# Fitting an antibody to holo-[acyl-carrier-protein] synthase

Greasy side chains and charged ones sit close together on this patch of holo-[acyl-carrier-protein] synthase from Clostridia. A binder has to cover the former without leaving the latter short of polar partners.

The target sequence is: MIIGVGVDTVEISRIEQSIQIEHFIHSVFTEGEIKNEHGNRAEYYATRFACKEAVFKALNRKLDFRTIETLNHEDGSPYVVNRYDVKNILISITTEAGLATAFCVIEN

The starting antibody Fv is: VH: EVQLQESGPSLVKPSQTLSLTCSVTGVSIIFLDSNWIRKFPGNKFEYMGYIDHRGFLDYNPSLKSRISFTRDTSKNQFYLKLNSVTTEDTATYYCAIDTAAIWGAGTTVTVSS VL: DVVMTQSPVSLPVSLGDQASISCRSSQSLVDSNGDIDLHWFLQKPGQSPKLLIYKVSILNSGVPDRFSGSGSGTDFTFKISRVEAEDLGVYFCFQSSHDPGTFGGGTKLEIK

Co-folded model of the target and the binder:
């Protein structure tokens, strides 16, 4: 049963500005997300920021936005580390036209 | 390069409202928290609080009844209002971003008759 | 509020000396995630504060490795391995683990 959905879109060029501040990266993203960094740096962090927003909206709970963690399987597909008493957290991400978009579905 | 600049009055009368503006260049404030800090005579700092990237507010409880923060991401600016000032509010006021990681130049505000 | 007690208040040194500054909190700065949000700033005369070290021990971008931070729980130390003339100013710690964030009283580093 789907109990939550969330979507967010992040402008990559604005993330590119913010990640010039190294303190921003270490304060917003998990250690795992930082170690998982790959590909274009601005696109990567834009997708992870969008994931945090989408998951936060889908869970609709009082939680620390910054602890929401999205990593990758070996096949490259993204996944959210499930620390939230729910059956499944499903995530999809894409980049297009200077935007990063994340979509989250919560199943119970 | 990232720069922050405070602007506003240098002299405010007791019981009036102090209003300050922070203008930010070199980075968008849309993803950052925006902070206000003041330094009293005698080198004592007070963290006044923040408005985060989602618009949530956290005010220092000592100021909670008198203070408000707002921001305008389209102008890349954020604002402080402090109501009902007294001479004890005389300080150098700093804006900062990213949990005090980057500070503005500071503006000295004197509260006097 | 968390009280941050910083010592010494003044630290006169010669160039090339090691400098050490202590900061103690009235309660543990370890948050529910295991993070410790204790930071160190320098305010040089006539300048705004600059972040040197965040989360106890992580050097901010562009900060020389002669600066270091350590500690845990309630006791934290900031060190300069070899003081240079450009290090003159007031150092202070700041905690953001508990709301409201609070600052130490400062340590003035002076060249003898």
């Amino acid at each position: 049963m789907i109990i939550g959905v969330g979507v967010d879109t992040v402008e990559i060029s604005r993330i590119e500005q913010s990640i010039q501040i190294e303190h921003f990266i270490h304060s917003v993203f998990t250690e795992g997300e930082i170690k998982n960094e790959h590909g274009n740096r601005a696109e990567y962090y834009a997708t992870r920021f969008a994931c945090k927003e989408a998951v936060f909206k889908a869970l609709n709970r009082k939680l620390d936005f910054r602890t929401i963690e999205t990593l990758n399987h070996e096949d490259g597909s993204p996944y959210v580390v499930n620390r939230y008493d729910v059956k499944n957290i499903l995530i999809s991400i894409t980049t297009e036209a200077g935007l990063a978009t994340a979509f989250c579905v919560i199943e119970n | 390069e990232v720069q922050l600049q405070e602007s506003g009055p240098s002299l405010v009368k007791p019981s009036q409202t102090l209003s300050l503006t922070c203008s930010v260049t070199g980075v968008s404030i849309i993803f950052l928290d925006s902070n206000w800090i003041r330094k009293f005579p005698g080198n004592k700092f007070e963290y006044m609080g923040y408005i985060d990237h989602r618009g949530f507010l956290d005010y220092n409880p000592s100021l909670k009844s008198r203070i408000s923060f707002t921001r305008d991401t389209s102008k890349n600016q954020f604002y402080l209002k402090l109501n009902s000032v007294t001479t004890e509010d005389t300080a150098t006021y700093y804006c900062a971003i990213d949990t005090a990681a980057i500070w503005g130049a500071g503006t000295t505000v004197t509260v006097s008759s | 509020d968390v009280v941050m007690t910083q010592s010494p208040v003044s630290l006169p040194v010669s160039l090339g000396d090691q400098a050490s500054i202590s900061c103690r909190s009235s309660q543990s700065l370890v948050d529910s995630n295991g993070d410790i949000d204790l930071h160190w700033f320098l305010q040089k005369p006539g300048q705004s504060p600059k972040l040197l070290i965040y989360k106890v021990s992580i050097l901010n971008s562009g900060v020389p490795d002669r600066f270091s931070g350590s500690g845990s729980g309630t006791d934290f130390t900031f060190k300069i391995s070899r003081v240079e003339a450009e290090d003159l100013g007031v150092y202070f710690c700041f905690q953001s683990s508990h709301d409201p964030g609070t600052f130490g009283g400062g340590t003035k580093l002076e060249i003898k």

Binder residues are marked HC (heavy chain) or LC (light chain) and numbered sequentially along each chain; unmarked residues are the target's. All structures and outcomes come from computation, and none from experiment. Each round modifies the best design so far, called the template.

## The HC loops and the LC flank

Round 1 makes HC F31S + I102M. HC Phe31 nestles among Val10, Arg14, Ile15, Phe24 and Phe49, while HC Ile102 touches Ile21. The pair is a predicted setback for binding. Methionine still reaches Ile21, but serine keeps only Phe49, probably leaving a largely hydrophobic pocket underfilled.

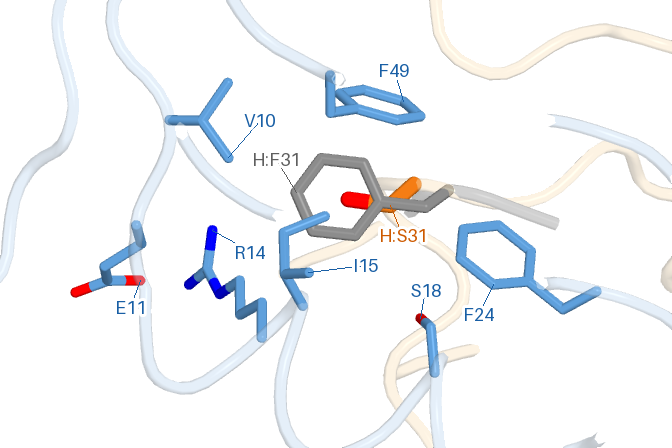
HC F31S near Val10, Ile15 and Phe49, with the old side chain gray, the new one orange and target residues blue. Only one of the repeated predictions is pictured each time, with dashes for its possible hydrogen bonds; a bond that most other predictions lack is treated as absent in the text.

Round 2 combines HC F31Q + R54I with LC Y54N. Besides the pocket residue, it changes HC Arg54, which lies against Phe56, and LC Tyr54, which covers His23 and His26. Predicted recognition is poorer. Glutamine touches only Phe49, isoleucine shifts to Lys62 and asparagine loses His26, so several losses may add up.

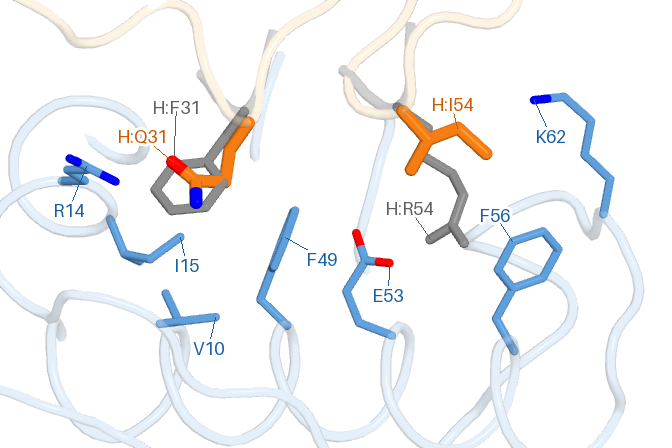
HC F31Q + R54I with Phe49, Phe56 and Lys62.

Round 3 pairs HC A101E, at a contact with His23, and LC N33T, at a hydrogen bond to Asp64. If both are introduced, binding is expected to weaken. Glutamate stays against His23, but threonine trades the bond for contact with Thr67. That trade, or looser packing on Arg14, Ser18 and Ile21, could be responsible.

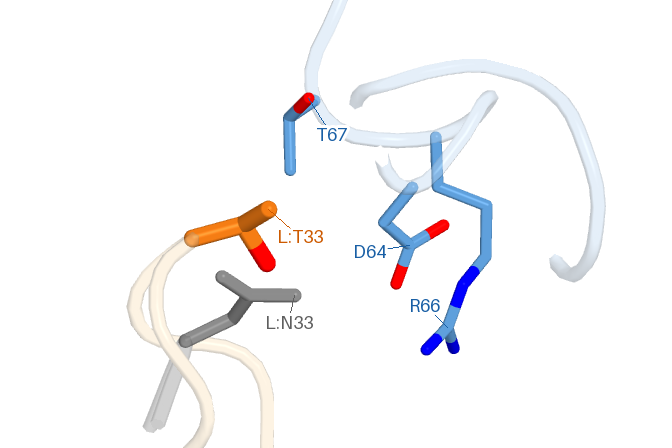
LC N33T beside Asp64, Arg66 and Thr67.

Round 4 brings HC L32I + I97T and LC Y54P. HC Leu32 rests on Phe24, LC Tyr54 covers its two histidines, and HC Ile97 has no consistent target contact. These push predicted binding sharply downward. No reliable pose emerges, so contacts cannot explain it, although proline might distort the backbone.

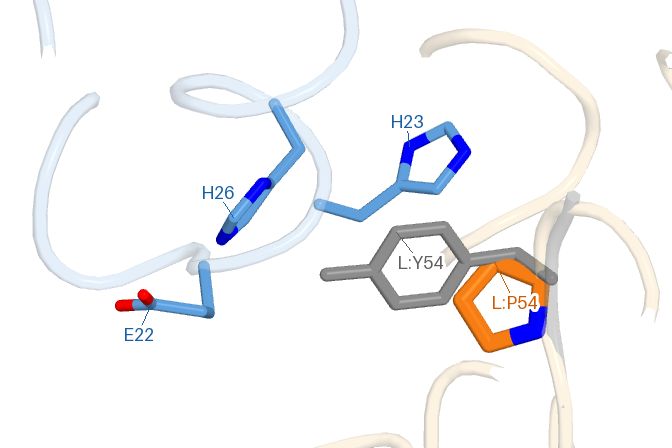
LC Y54P laid onto the template's pose, near His23 and His26.

Round 5 tries HC R54Q + D58G with LC S32T. Only the arginine steadily touches the target, at Phe56. The prediction: essentially no change in binding. Glutamine keeps Phe56, adds Phe65 and hydrogen-bonds to Glu53, yet the combination gains nothing, and the template stays.

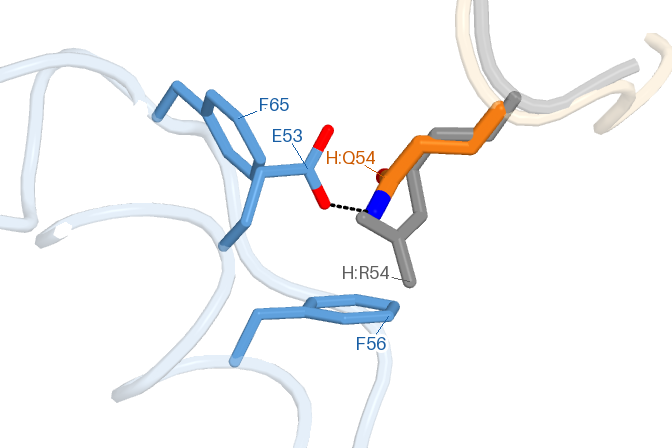
HC R54Q among Glu53, Phe56 and Phe65.

Round 6 makes HC S28T + I97D and LC Y54H. HC Ser28 touches Arg14 and bonds through its backbone to Gln17; the other two positions are as in round 4. The trio is a major predicted setback, again without a trustworthy pose. Both rounds make HC Ile97 polar, hinting at a structural role, but both also replace LC Tyr54.

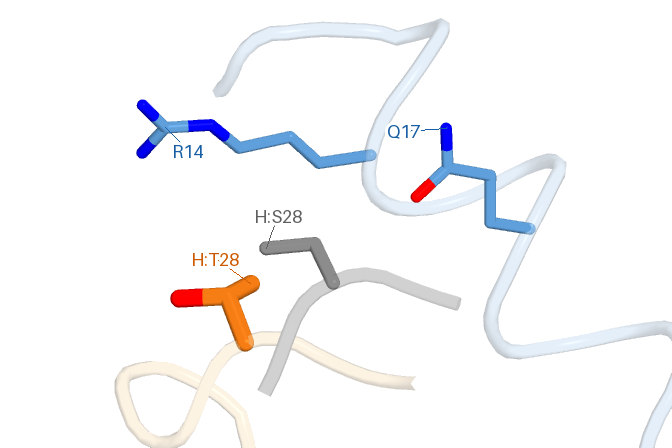
HC S28T next to Arg14 and Gln17.

## Around Phe49 and Glu53

Round 7 tests HC F31R + D98N. Alongside the pocket phenylalanine, it replaces HC Asp98, which packs against and hydrogen-bonds to His23 and the Phe24 backbone. Modelled recognition is much poorer. Arginine forms salt bridges with Asp8 and Glu53 but abandons most of the pocket, while asparagine loses the Phe24 backbone bond. The new ion pairs apparently cannot cover those losses.

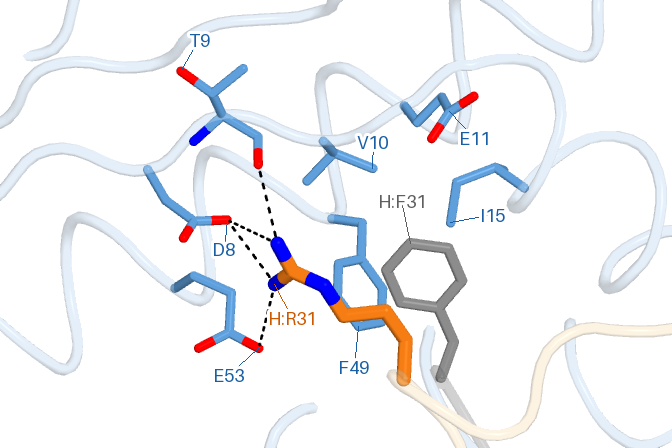
HC F31R with Asp8, Thr9, Phe49 and Glu53.

Round 8 joins HC G26K + F31K to LC S61Y. HC Phe31 fills its pocket, whereas HC Gly26 and LC Ser61 merely graze Gln17 and Glu22. With these replacements, binding is expected to weaken greatly. HC Lys26 gains a backbone bond to Gln20, and HC Lys31 retains Val10, Ile15 and Phe49. Burying its charge near Arg14 is a plausible cost.

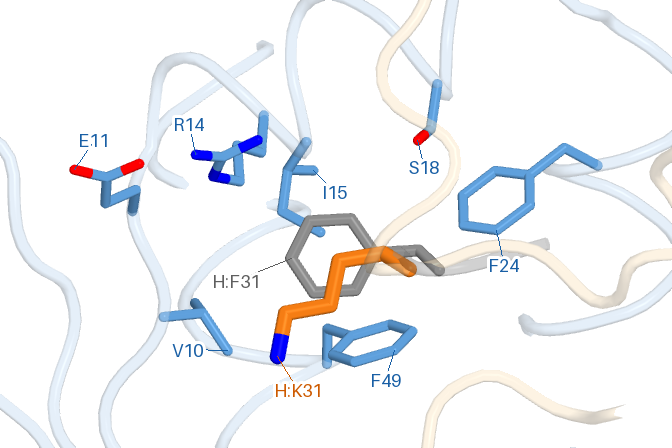
HC F31K among Val10, Arg14, Ile15 and Phe49.

Round 9 makes HC I30V + R54H, where the isoleucine brushes Arg14 and the arginine leans on Phe56. The pair pushes predicted binding upward and becomes the template. Valine still only brushes Arg14, while histidine hydrogen-bonds to Glu53 and packs against Phe56 and Phe65. Glutamine made similar contacts without a gain, so the ring may fit better, though valine could contribute.

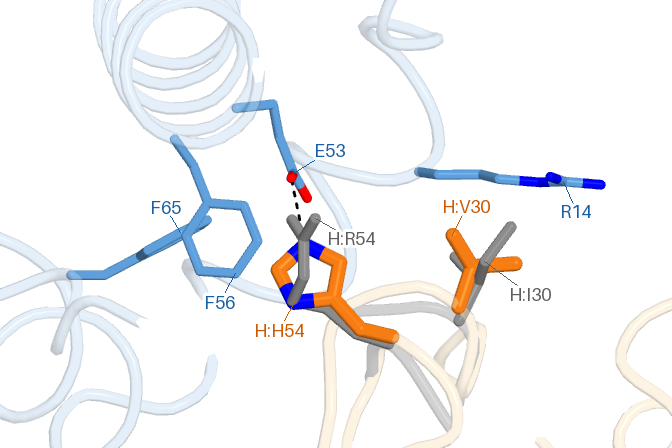
HC I30V + R54H with Arg14, Glu53, Phe56 and Phe65.

Round 10 combines HC G26N + F56L with LC Y54D. In this template, the HC Gly26 backbone bonds to Gln20, HC Phe56 meets Lys62, and LC Tyr54 spans His23 and His26. The forecast: a worse binder. The Gln20 bond survives, but leucine hardly reaches Lys62, and aspartate bonds to His23 while releasing His26. HC Asp98 also loses a bond to His23. Reduced coverage probably matters.

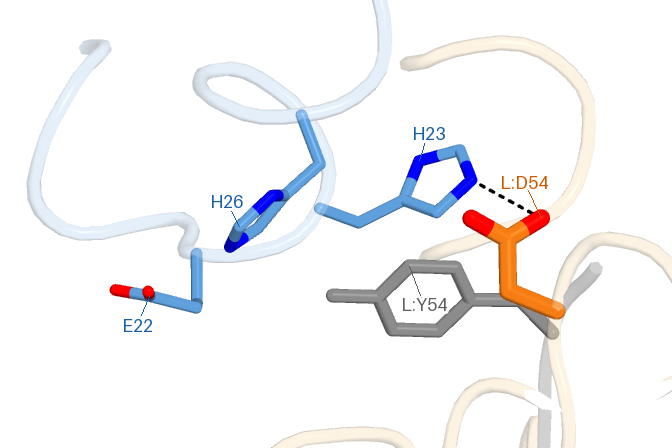
LC Y54D beside Glu22, His23 and His26.

Round 11 introduces HC H53Y + I102E and LC S61Q. HC His53 touches Phe49 and Phe65 and bonds to Glu53, HC Ile102 rests on Ile21, and LC Ser61 has no stable contact. The set is a predicted setback. Tyrosine drops the Glu53 bond and glutamate nearly leaves Ile21, which seems to outweigh glutamine's new bonds to the Gln20 and Glu22 backbones.

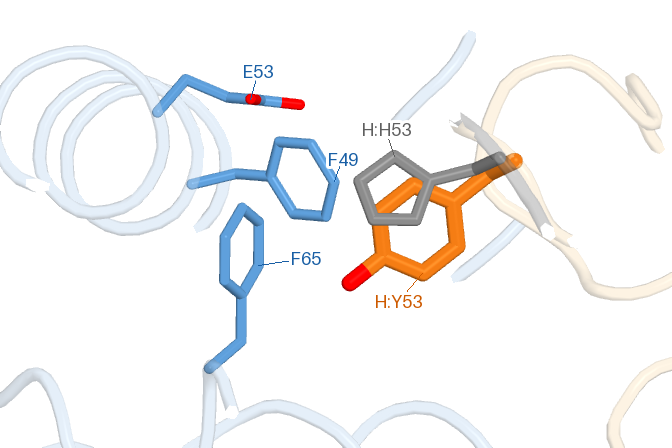
HC H53Y with Phe49, Glu53 and Phe65.

Round 12 pairs HC F31H, in the pocket, with LC D37W, at a salt bridge to Arg66. Predicted recognition is better, and this variant becomes the template. Histidine holds Arg14, Ile15 and Phe49, while tryptophan lies against Ser27 and Arg66. A flat, neutral ring may preserve enough pocket packing, and tryptophan can stack on arginine, but neither replacement is tested alone.

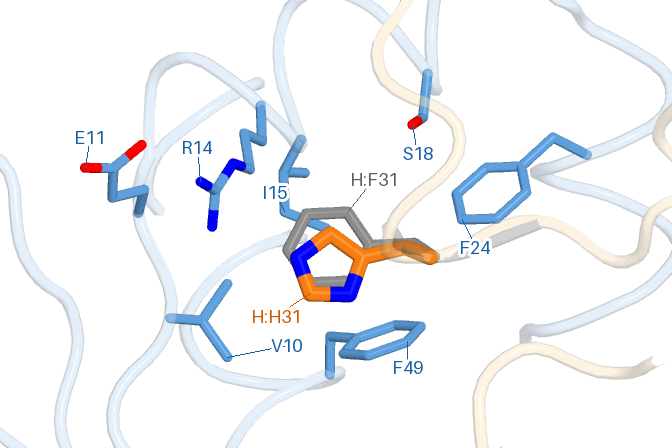
HC F31H among Arg14, Ile15 and Phe49.

## From Phe24 across to Arg66

Round 13 makes HC S28G + L32G, at side chains that touch Arg14 and Phe24 respectively. If both go in, binding is expected to weaken substantially. The backbone bond to Gln17 remains, but both side-chain contacts vanish. Two glycines may also make the loop floppier.

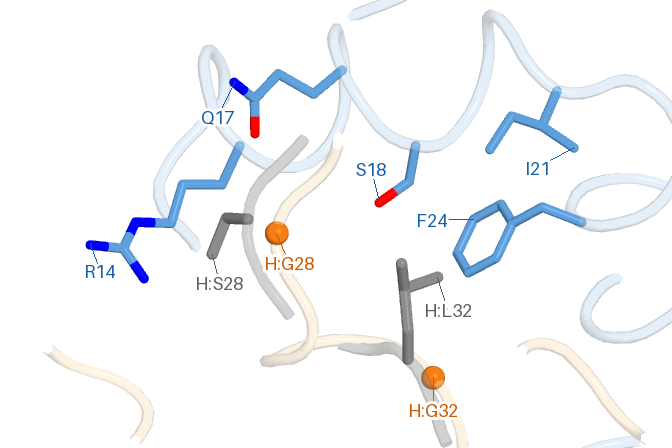
HC S28G + L32G near Arg14, Gln17 and Phe24.

Round 14 tries HC H53I with LC Y54L, replacing the histidine beside Phe49, Glu53 and Phe65 and the tyrosine over His23 and His26. Predicted binding barely moves, and the template stays. Isoleucine keeps both phenylalanines without the Glu53 bond, and leucine keeps both histidines while adding Glu22. Nonpolar bulk may suffice at both positions, unless a gain masks a loss.

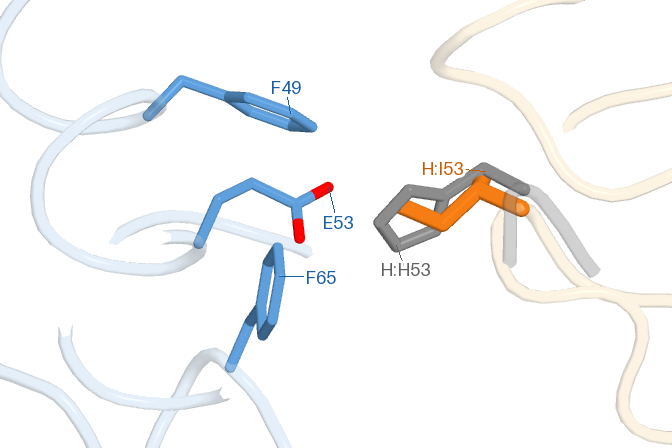
HC H53I with Phe49, Glu53 and Phe65.

Round 15 makes HC H54S + D98Y. The histidine engages Glu53, Phe56 and Phe65, and the aspartate grips His23 and Phe24. The prediction: a far worse binder. Serine keeps only the Glu53 bond. Tyrosine reaches Ser18 and Ile21 but gives up aspartate's side-chain bonds to His23 and Phe24. Either loss could be costly.

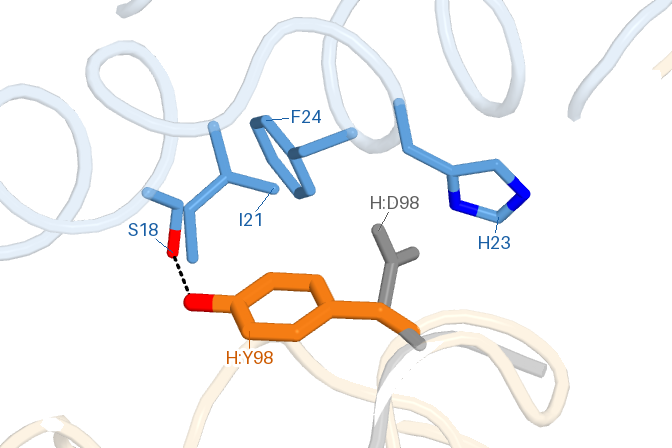
HC D98Y among Ser18, Ile21, His23 and Phe24.

Round 16 combines HC D33S with LC D35F + W37D. Neither aspartate holds a steady target contact, while the tryptophan touches Ser27 and Arg66. The combination is a predicted improvement and becomes the template. LC Phe35 spreads over Asp64, Arg66 and Thr67, LC Asp37 restores its salt bridge, and HC Ser33 stays clear of the target. Arg66 now has both a ring and a countercharge, a likely advantage.

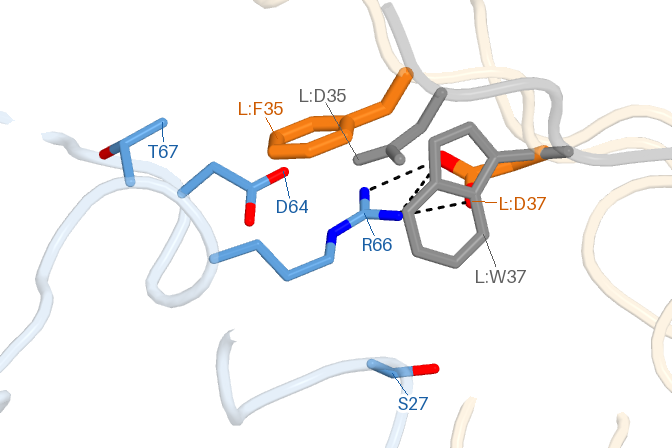
LC D35F + W37D around Asp64, Arg66 and Thr67.

Round 17 tests HC H54R + D98T, again changing the histidine at Glu53, Phe56 and Phe65 and the aspartate at His23 and Phe24. Modelled recognition is much poorer. Arginine only packs against Glu53, and threonine retains just its backbone bond to His23. Every replacement of HC Asp98 loses the bond to the Phe24 backbone, suggesting that it matters, though each has a companion change.

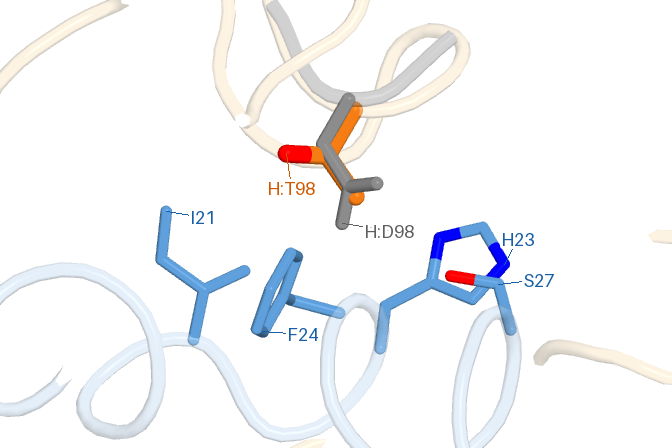
HC D98T near Ile21, His23 and Phe24.

## The whole interface

The best design comes from round 16 and carries HC I30V + F31H + D33S + R54H and LC D35F, with LC Asp37 back as it began. It has a confidently modelled interface and is predicted to bind far better than the start.

Its sequence is: VH: EVQLQESGPSLVKPSQTLSLTCSVTGVSIVHLSSNWIRKFPGNKFEYMGYIDHHGFLDYNPSLKSRISFTRDTSKNQFYLKLNSVTTEDTATYYCAIDTAAIWGAGTTVTVSS VL: DVVMTQSPVSLPVSLGDQASISCRSSQSLVDSNGFIDLHWFLQKPGQSPKLLIYKVSILNSGVPDRFSGSGSGTDFTFKISRVEAEDLGVYFCFQSSHDPGTFGGGTKLEIK

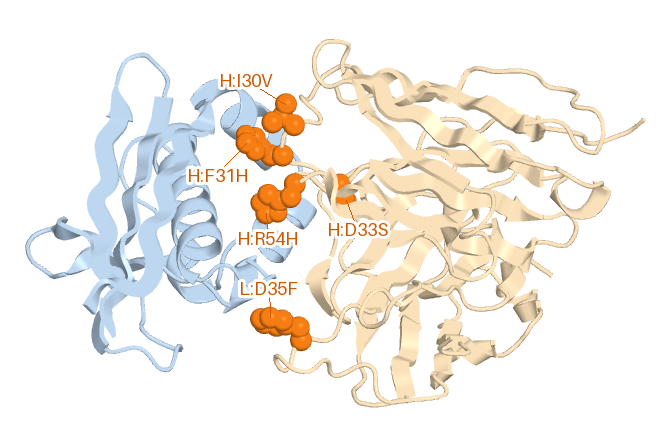
The final complex, with the target pale blue, the binder pale orange and side chains that differ from the start as orange spheres.

The predictions favor a neutral ring at HC 31 against Ile15 and Phe49, and histidine at HC 54, where it can bond to Glu53 while touching Phe56 and Phe65. They favor aspartate at HC 98 for His23 and the Phe24 backbone, and phenylalanine at LC 35 with aspartate at LC 37 around Arg66. Leucine at HC 32 and isoleucine at HC 102 cover Phe24 and Ile21. HC 53 accepts histidine or isoleucine, and LC 54 tyrosine or leucine.

Because the replacements come in groups, these preferences are inferences. The predictions argue against small, flexible polar or positively charged side chains at HC 31, glycines at HC 28 and 32 together, polar residues at HC 97, and any replacement that uncovers His26 or breaks the hydrogen bonds of HC Asp98.